Editing a minibinder against a Silvanigrellaceae protein tyrosine phosphatase

The target is a protein tyrosine phosphatase from Silvanigrellaceae.

Target sequence: MEKINSILVVCLGNICRSPYAEYKLKELLKNKNQQNINVSSAGIYAMVGEKAHELSIQVGQERGLNLNAHIARQLNNKLIFENDLILVMDTAQKNRIEENYAAAKGKVRCLGEFRNQSVQDPYGKPYSAYEEMAHLVDDCLNDWVNEILV

Starting binder sequence: SKFTEKQKRRMRREAKGYINQVDDARRDGENVSEAIEDVRDKILSGKFTEDEKKVLLVTVEKMKELKDKLSPESFALELFVGVMKALDEAIAAN

Structure prediction before any mutation:
Amino acid sequence: MEKINSILVVCLGNICRSPYAEYKLKELLKNKNQQNINVSSAGIYAMVGEKAHELSIQVGQERGLNLNAHIARQLNNKLIFENDLILVMDTAQKNRIEENYAAAKGKVRCLGEFRNQSVQDPYGKPYSAYEEMAHLVDDCLNDWVNEILV
Amino acid sequence: SKFTEKQKRRMRREAKGYINQVDDARRDGENVSEAIEDVRDKILSGKFTEDEKKVLLVTVEKMKELKDKLSPESFALELFVGVMKALDEAIAAN
């Protein structure tokens, strides 16, 4: 894979899945001495200005991550342009982003593509759904770190 | 708008919950129209001002409009985007 300098993680609201994935990816890259790679997140239709969901904060904390600084923000052309890789939760999100943002073509990949899995939205579900989300995201991000750093 | 930032934030969080409730019913093979009416009942019996109820009920009308137009593969995404946009427009109009 060509050198990736900036990664954008995207979900729908930017309060559950992509905030967790952003912080986890930052941790994995830091552990590999790759903090020069910028990581951020946004939402397709973001709950702009909201903190990460309290259960995402909780599952992150139990896994050594601190999501308290996250503020949800709206995906736009500037964010698409500024990032080399855009990681999304499923193919529906990929297709919509590629249709709505011409600059996104060739940059958008599904987070779970190496496992043929989609990352489901845990919002409104019990904490166990957040644990399942975090477990899958961790595995998928390990795949991506290996892919990016080869 | 006549709503505080706290009221807007609460209404958006409620709407996201309604969207997921309806999508859960669809994925579980349950009656989607019945799930939408359950959301209507939740709004009407909830602790909201009359102005908040008027705006939140826009989400129910949008769900009714969309439920039969969306493909299974993109249902959650398109329901979310359509309903949240309708809510935000209703908030801005008031």

Every structure and every effect on binding here is a computational prediction, not a measurement.

The first round makes the edit M84F in the binder's fourth helix, where the methionine rests against the target's Y45. The variant is predicted to be far less able to bind than the starting design, which remains the parent sequence, the best so far. The phenylalanine still meets Y45, so the contacts alone don't explain the drop. A rigid ring may fit poorly where a flexible methionine can adapt.

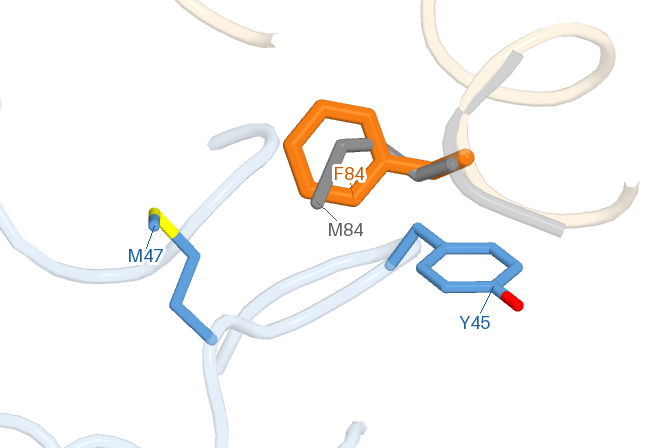
M84F beside target residues Y45 and M47, with the old side chain in gray, the new one in orange and the target's residues in blue. The close-ups each come from a single predicted structure, whose polar contacts are dashed; the text follows the consensus of the predictions, so the two can differ.

Next comes R12Y in the binder's first helix, where the arginine only grazes the target's M47. With this edit in place, modelled binding is much worse, and the edit is dropped. The tyrosine makes no better contact. Nearby, binder R9 gains a salt bridge to target E50 and binder R13 comes away from M47, but neither change clearly accounts for so large a loss.

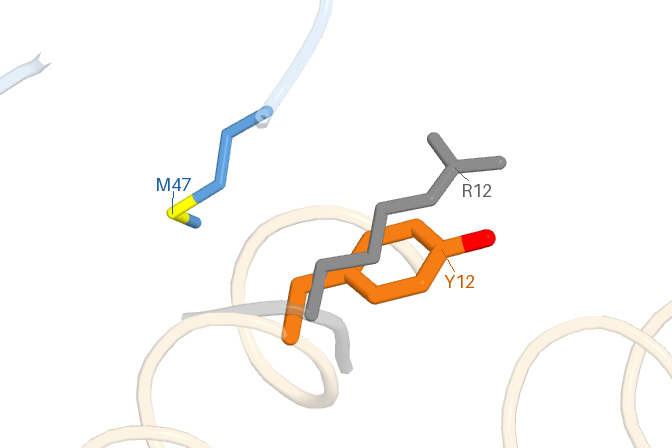
R12Y with the target's M47.

The third round tries F80L in the binder's helix 4, where the phenylalanine lies against the target's L12 and Y45. If leucine goes in, binding is predicted to weaken sharply, so F80 stays. Leucine keeps the contact with L12 but loses Y45. It seems to take the larger aromatic side chain to span the two.

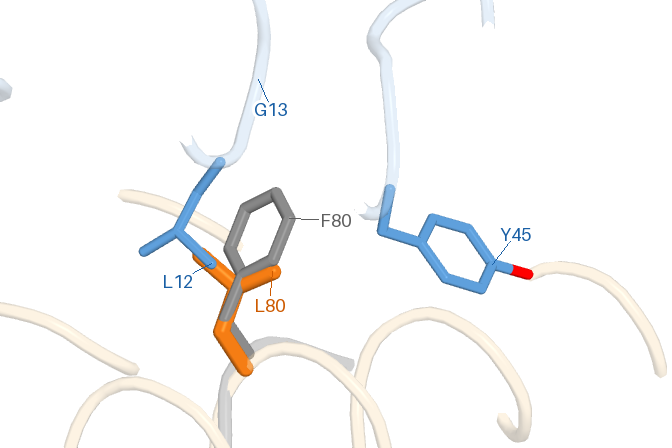
F80L with target residues L12, G13 and Y45.

R12P returns to the binder arginine that skims the target's M47. One would expect this variant to bind about as tightly as the parent sequence, which is kept. Proline has the same faint contact with M47. Since proline usually strains a helix, it is surprising that it is tolerated where tyrosine is not, and the contacts offer no explanation.

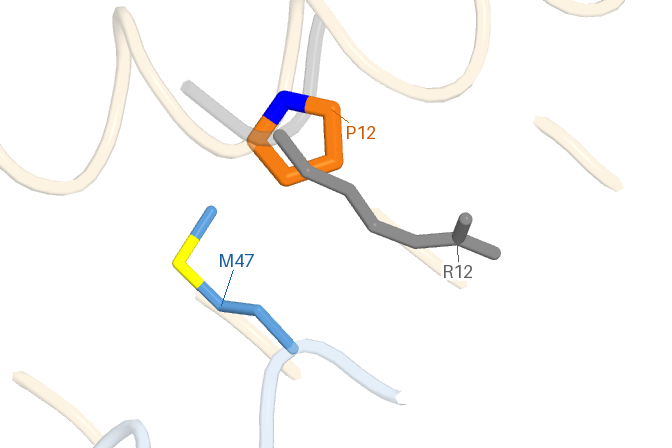
R12P with the target's M47.

Back in helix 4, V81L lengthens a binder side chain that touches the target's Y45 and R96. The edit is predicted to leave the binder about as able to bind as before, and it is not carried forward. Leucine reaches both partners, suggesting there is room for an extra carbon. Elsewhere, binder R12 replaces R13 against target M47, and binder K85 leaves Y45, with no evident net effect.

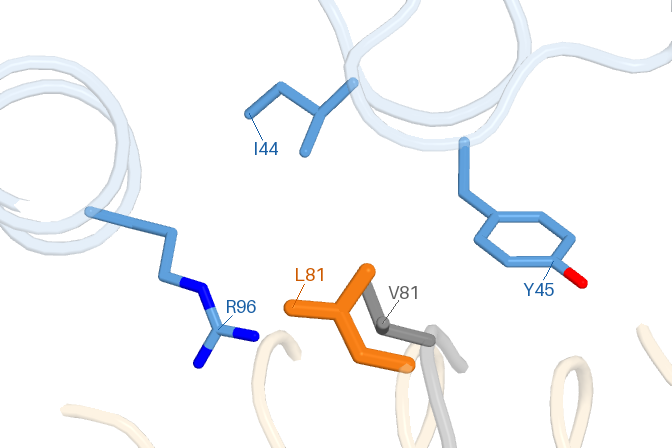
V81L with target residues I44, Y45 and R96.

One turn away, L77V shortens a binder leucine nestled among the target's L12, A92, Q93 and R96. With valine in place, computed binding improves, and this variant becomes the parent sequence. Valine keeps all of those partners, and the neighboring binder residue E78 now lies against R96 as well as forming a salt bridge with it. The smaller side chain may let this stretch of helix settle more snugly onto the target.

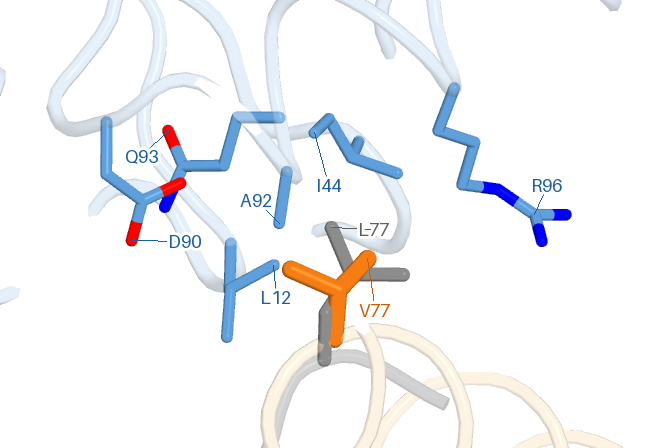
L77V among target residues L12, A92, Q93 and R96.

The seventh round, F80K, puts a charge in place of the binder ring that spans the target's L12 and Y45. If lysine is introduced, predicted binding falls steeply, and the edit is discarded. The variant cannot be placed on the target with any confidence, so its contacts are unknown. A likely reason for the loss is that lysine gives up the ring's packing while bringing a charge into a largely nonpolar spot.

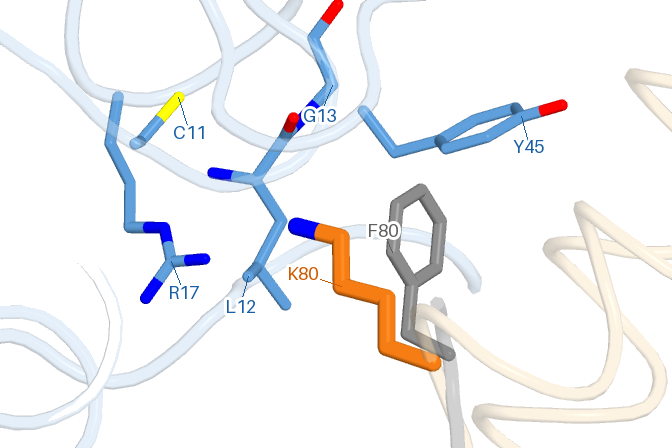
F80K, with the variant laid onto the earlier design's pose, near target residues L12, G13, R17 and Y45.

E78H replaces the glutamate in the binder's helix 4 that rests on the target's R96 and pairs with its positive charge. This variant is expected to bind far more weakly than the parent sequence, so E78 stays. Histidine hardly reaches R96, the salt bridge is gone, and the binder shifts on the target. The charge pair probably helps hold the helix in position, something a mostly neutral histidine would do poorly.

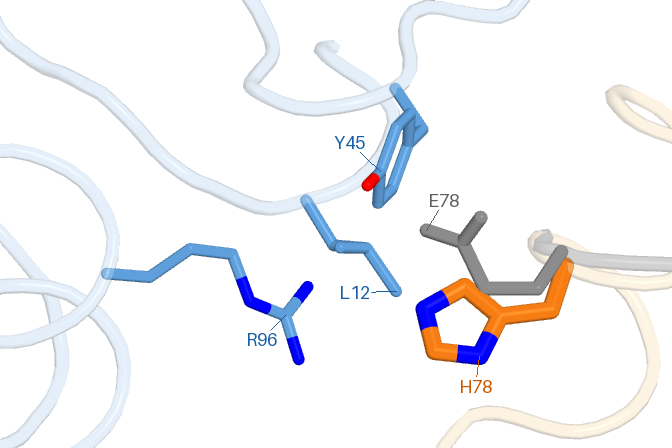
E78H, with the old binder laid onto the new pose, near target residues L12, Y45 and R96.

In helix 1, R9Q removes the charge from a binder arginine that leans on the target's E50. The binder is predicted to be about as capable as before, and the parent sequence is unchanged. Glutamine leans on E50 too. The arginine forms no salt bridge there in the parent sequence, which may be why its charge is not missed.

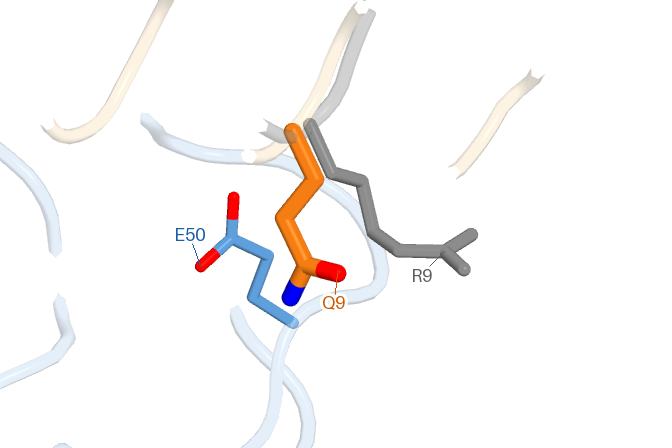
R9Q with the target's E50.

Further along that helix, K16Y replaces a binder lysine that touches the target's I15 and Y123 and forms a salt bridge with D121. With tyrosine in place, the binder is predicted to bind better, and Y16 joins V77 in the parent sequence. The tyrosine keeps I15 and Y123, adds packing against the target's M47 and D121, and makes a hydrogen bond to D121. Binder R12 also settles against M47. The broader contact of the ring appears to outweigh the lost salt bridge, perhaps because D121 still has a polar partner.

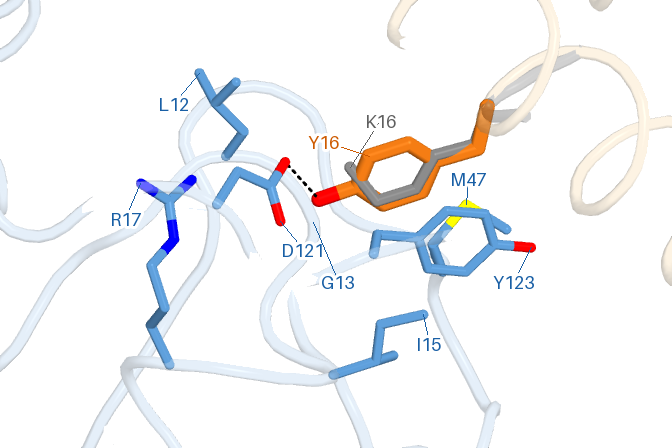
K16Y among target residues I15, M47, D121 and Y123.

The next round makes S33K in the binder's second helix, where the serine has no consistent contact with the target. If lysine goes in, modelled binding stays about the same, and the serine is retained. The lysine finds no lasting partner either, so the position is probably too far from the interface to matter much. Binder M84 picks up a contact with target M47, without apparent benefit.

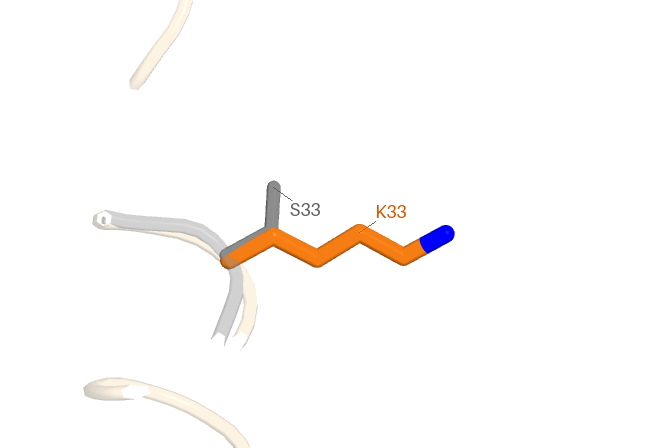
S33K, with no target residue close enough to be drawn.

A76I enlarges an alanine in the binder's helix 4 that just brushes the target's L12. One would expect about the same affinity as for the parent sequence, and the edit is set aside. Despite its size, isoleucine still only brushes L12, which suggests the added bulk is not aimed at the target. Over in helix 1, binder D24 loses its salt bridge to target K125 at no obvious cost.

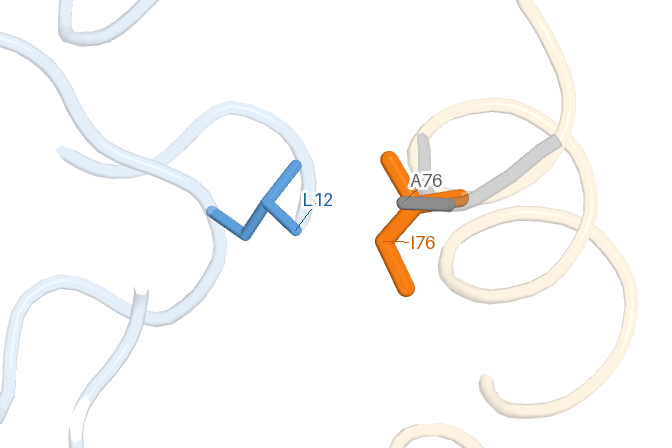
A76I with the target's L12.

R27L changes an arginine in the binder's helix 1 that sits close to another positive charge, the target's K125. The variant is predicted to bind about as well as the parent sequence, which keeps R27. Leucine removes the like-charge pairing but makes no steady contact of its own. Any repulsion was probably mild, as it can be between flexible side chains surrounded by water.

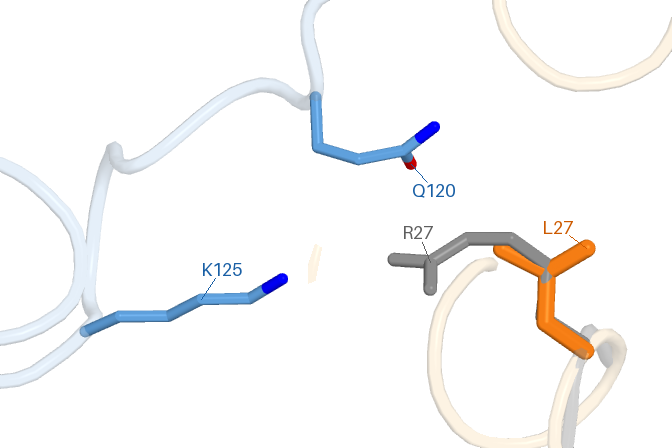
R27L with target residues Q120 and K125.

R9K revisits the binder arginine beside the target's E50, this time preserving the charge. With lysine in place, computed binding is much the same, and the edit is not adopted. Lysine rests against E50 just as arginine and glutamine do. The position seems to accept a range of long polar side chains.

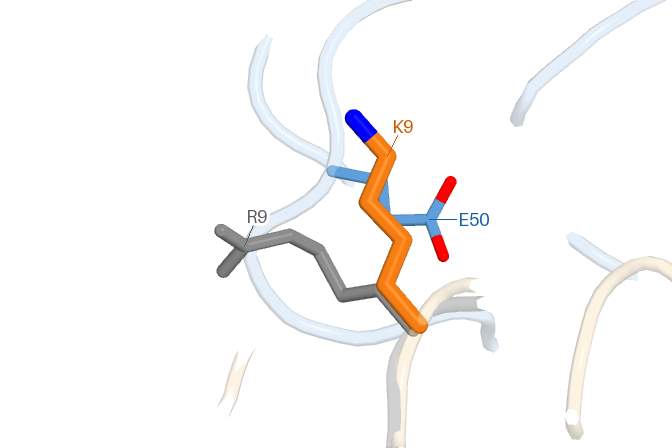
R9K with the target's E50.

F80V puts a small branched side chain in place of the binder phenylalanine that lies across the target's L12 and Y45. If valine is introduced, binding is predicted to weaken, and F80 stays again. Like leucine, valine holds on to L12 and loses Y45, which supports the idea that this position needs to reach both. Binder Y16 also loses its packing against target D121, while binder R9 gains a salt bridge to target E50. The contacts don't make clear why the drop is milder than with leucine, though the two edits are made on different parent sequences.

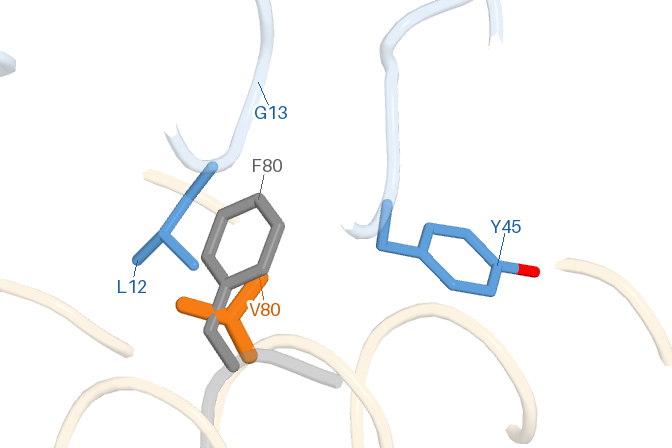
F80V with target residues L12, G13 and Y45.

D24L replaces the aspartate in the binder's helix 1 that forms a salt bridge with the target's K125. One would expect the variant to bind about as tightly as the parent sequence, which is kept. Leucine has no stable contact with the target, and elsewhere binder M84 gains a contact with target M47. As in the A76I round, the salt bridge to K125 appears to contribute little.

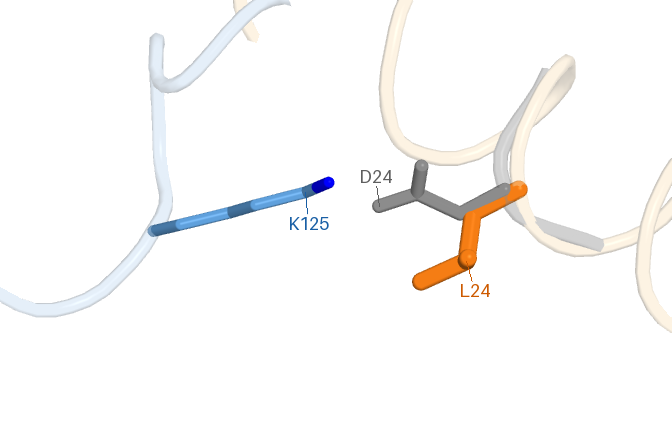
D24L with the target's K125.

The best design overall carries L77V and K16Y. It is predicted to bind far better than the starting design, and its interface is modelled with confidence.

Final binder sequence: SKFTEKQKRRMRREAYGYINQVDDARRDGENVSEAIEDVRDKILSGKFTEDEKKVLLVTVEKMKELKDKLSPESFAVELFVGVMKALDEAIAAN

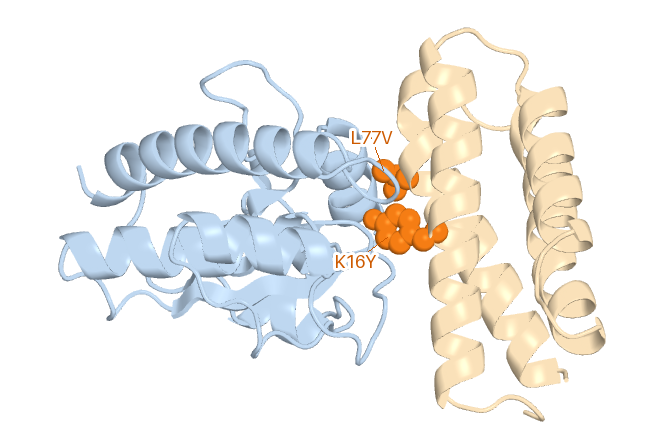
The whole final complex, with the target in pale blue, the binder in pale orange and the side chains changed by K16Y and L77V as orange spheres.

The predictions favor a binder that meets this target with helices 1 and 4. On helix 4, they favor phenylalanine at 80 to span the target's L12 and Y45, glutamate at 78 to pair with the target's R96, and a compact valine over leucine at 77, among the target's L12, A92, Q93 and R96. Against the target's Y45, flexible methionine is preferred to phenylalanine at binder position 84, while 81 takes valine or leucine. On helix 1, they favor tyrosine at 16, where it can lie against the target's I15, M47 and Y123 and hydrogen bond to D121. Binder R13, N20 and D88 also make polar contacts, but no round tests them.

The changes to avoid, by these predictions, are a smaller aliphatic side chain or a lysine at binder position 80, histidine in place of the acid at 78, phenylalanine at 84 and tyrosine at 12. The edits tried at binder positions 9, 24, 27, 33 and 76 make little difference to modelled binding, so those positions appear to leave more freedom.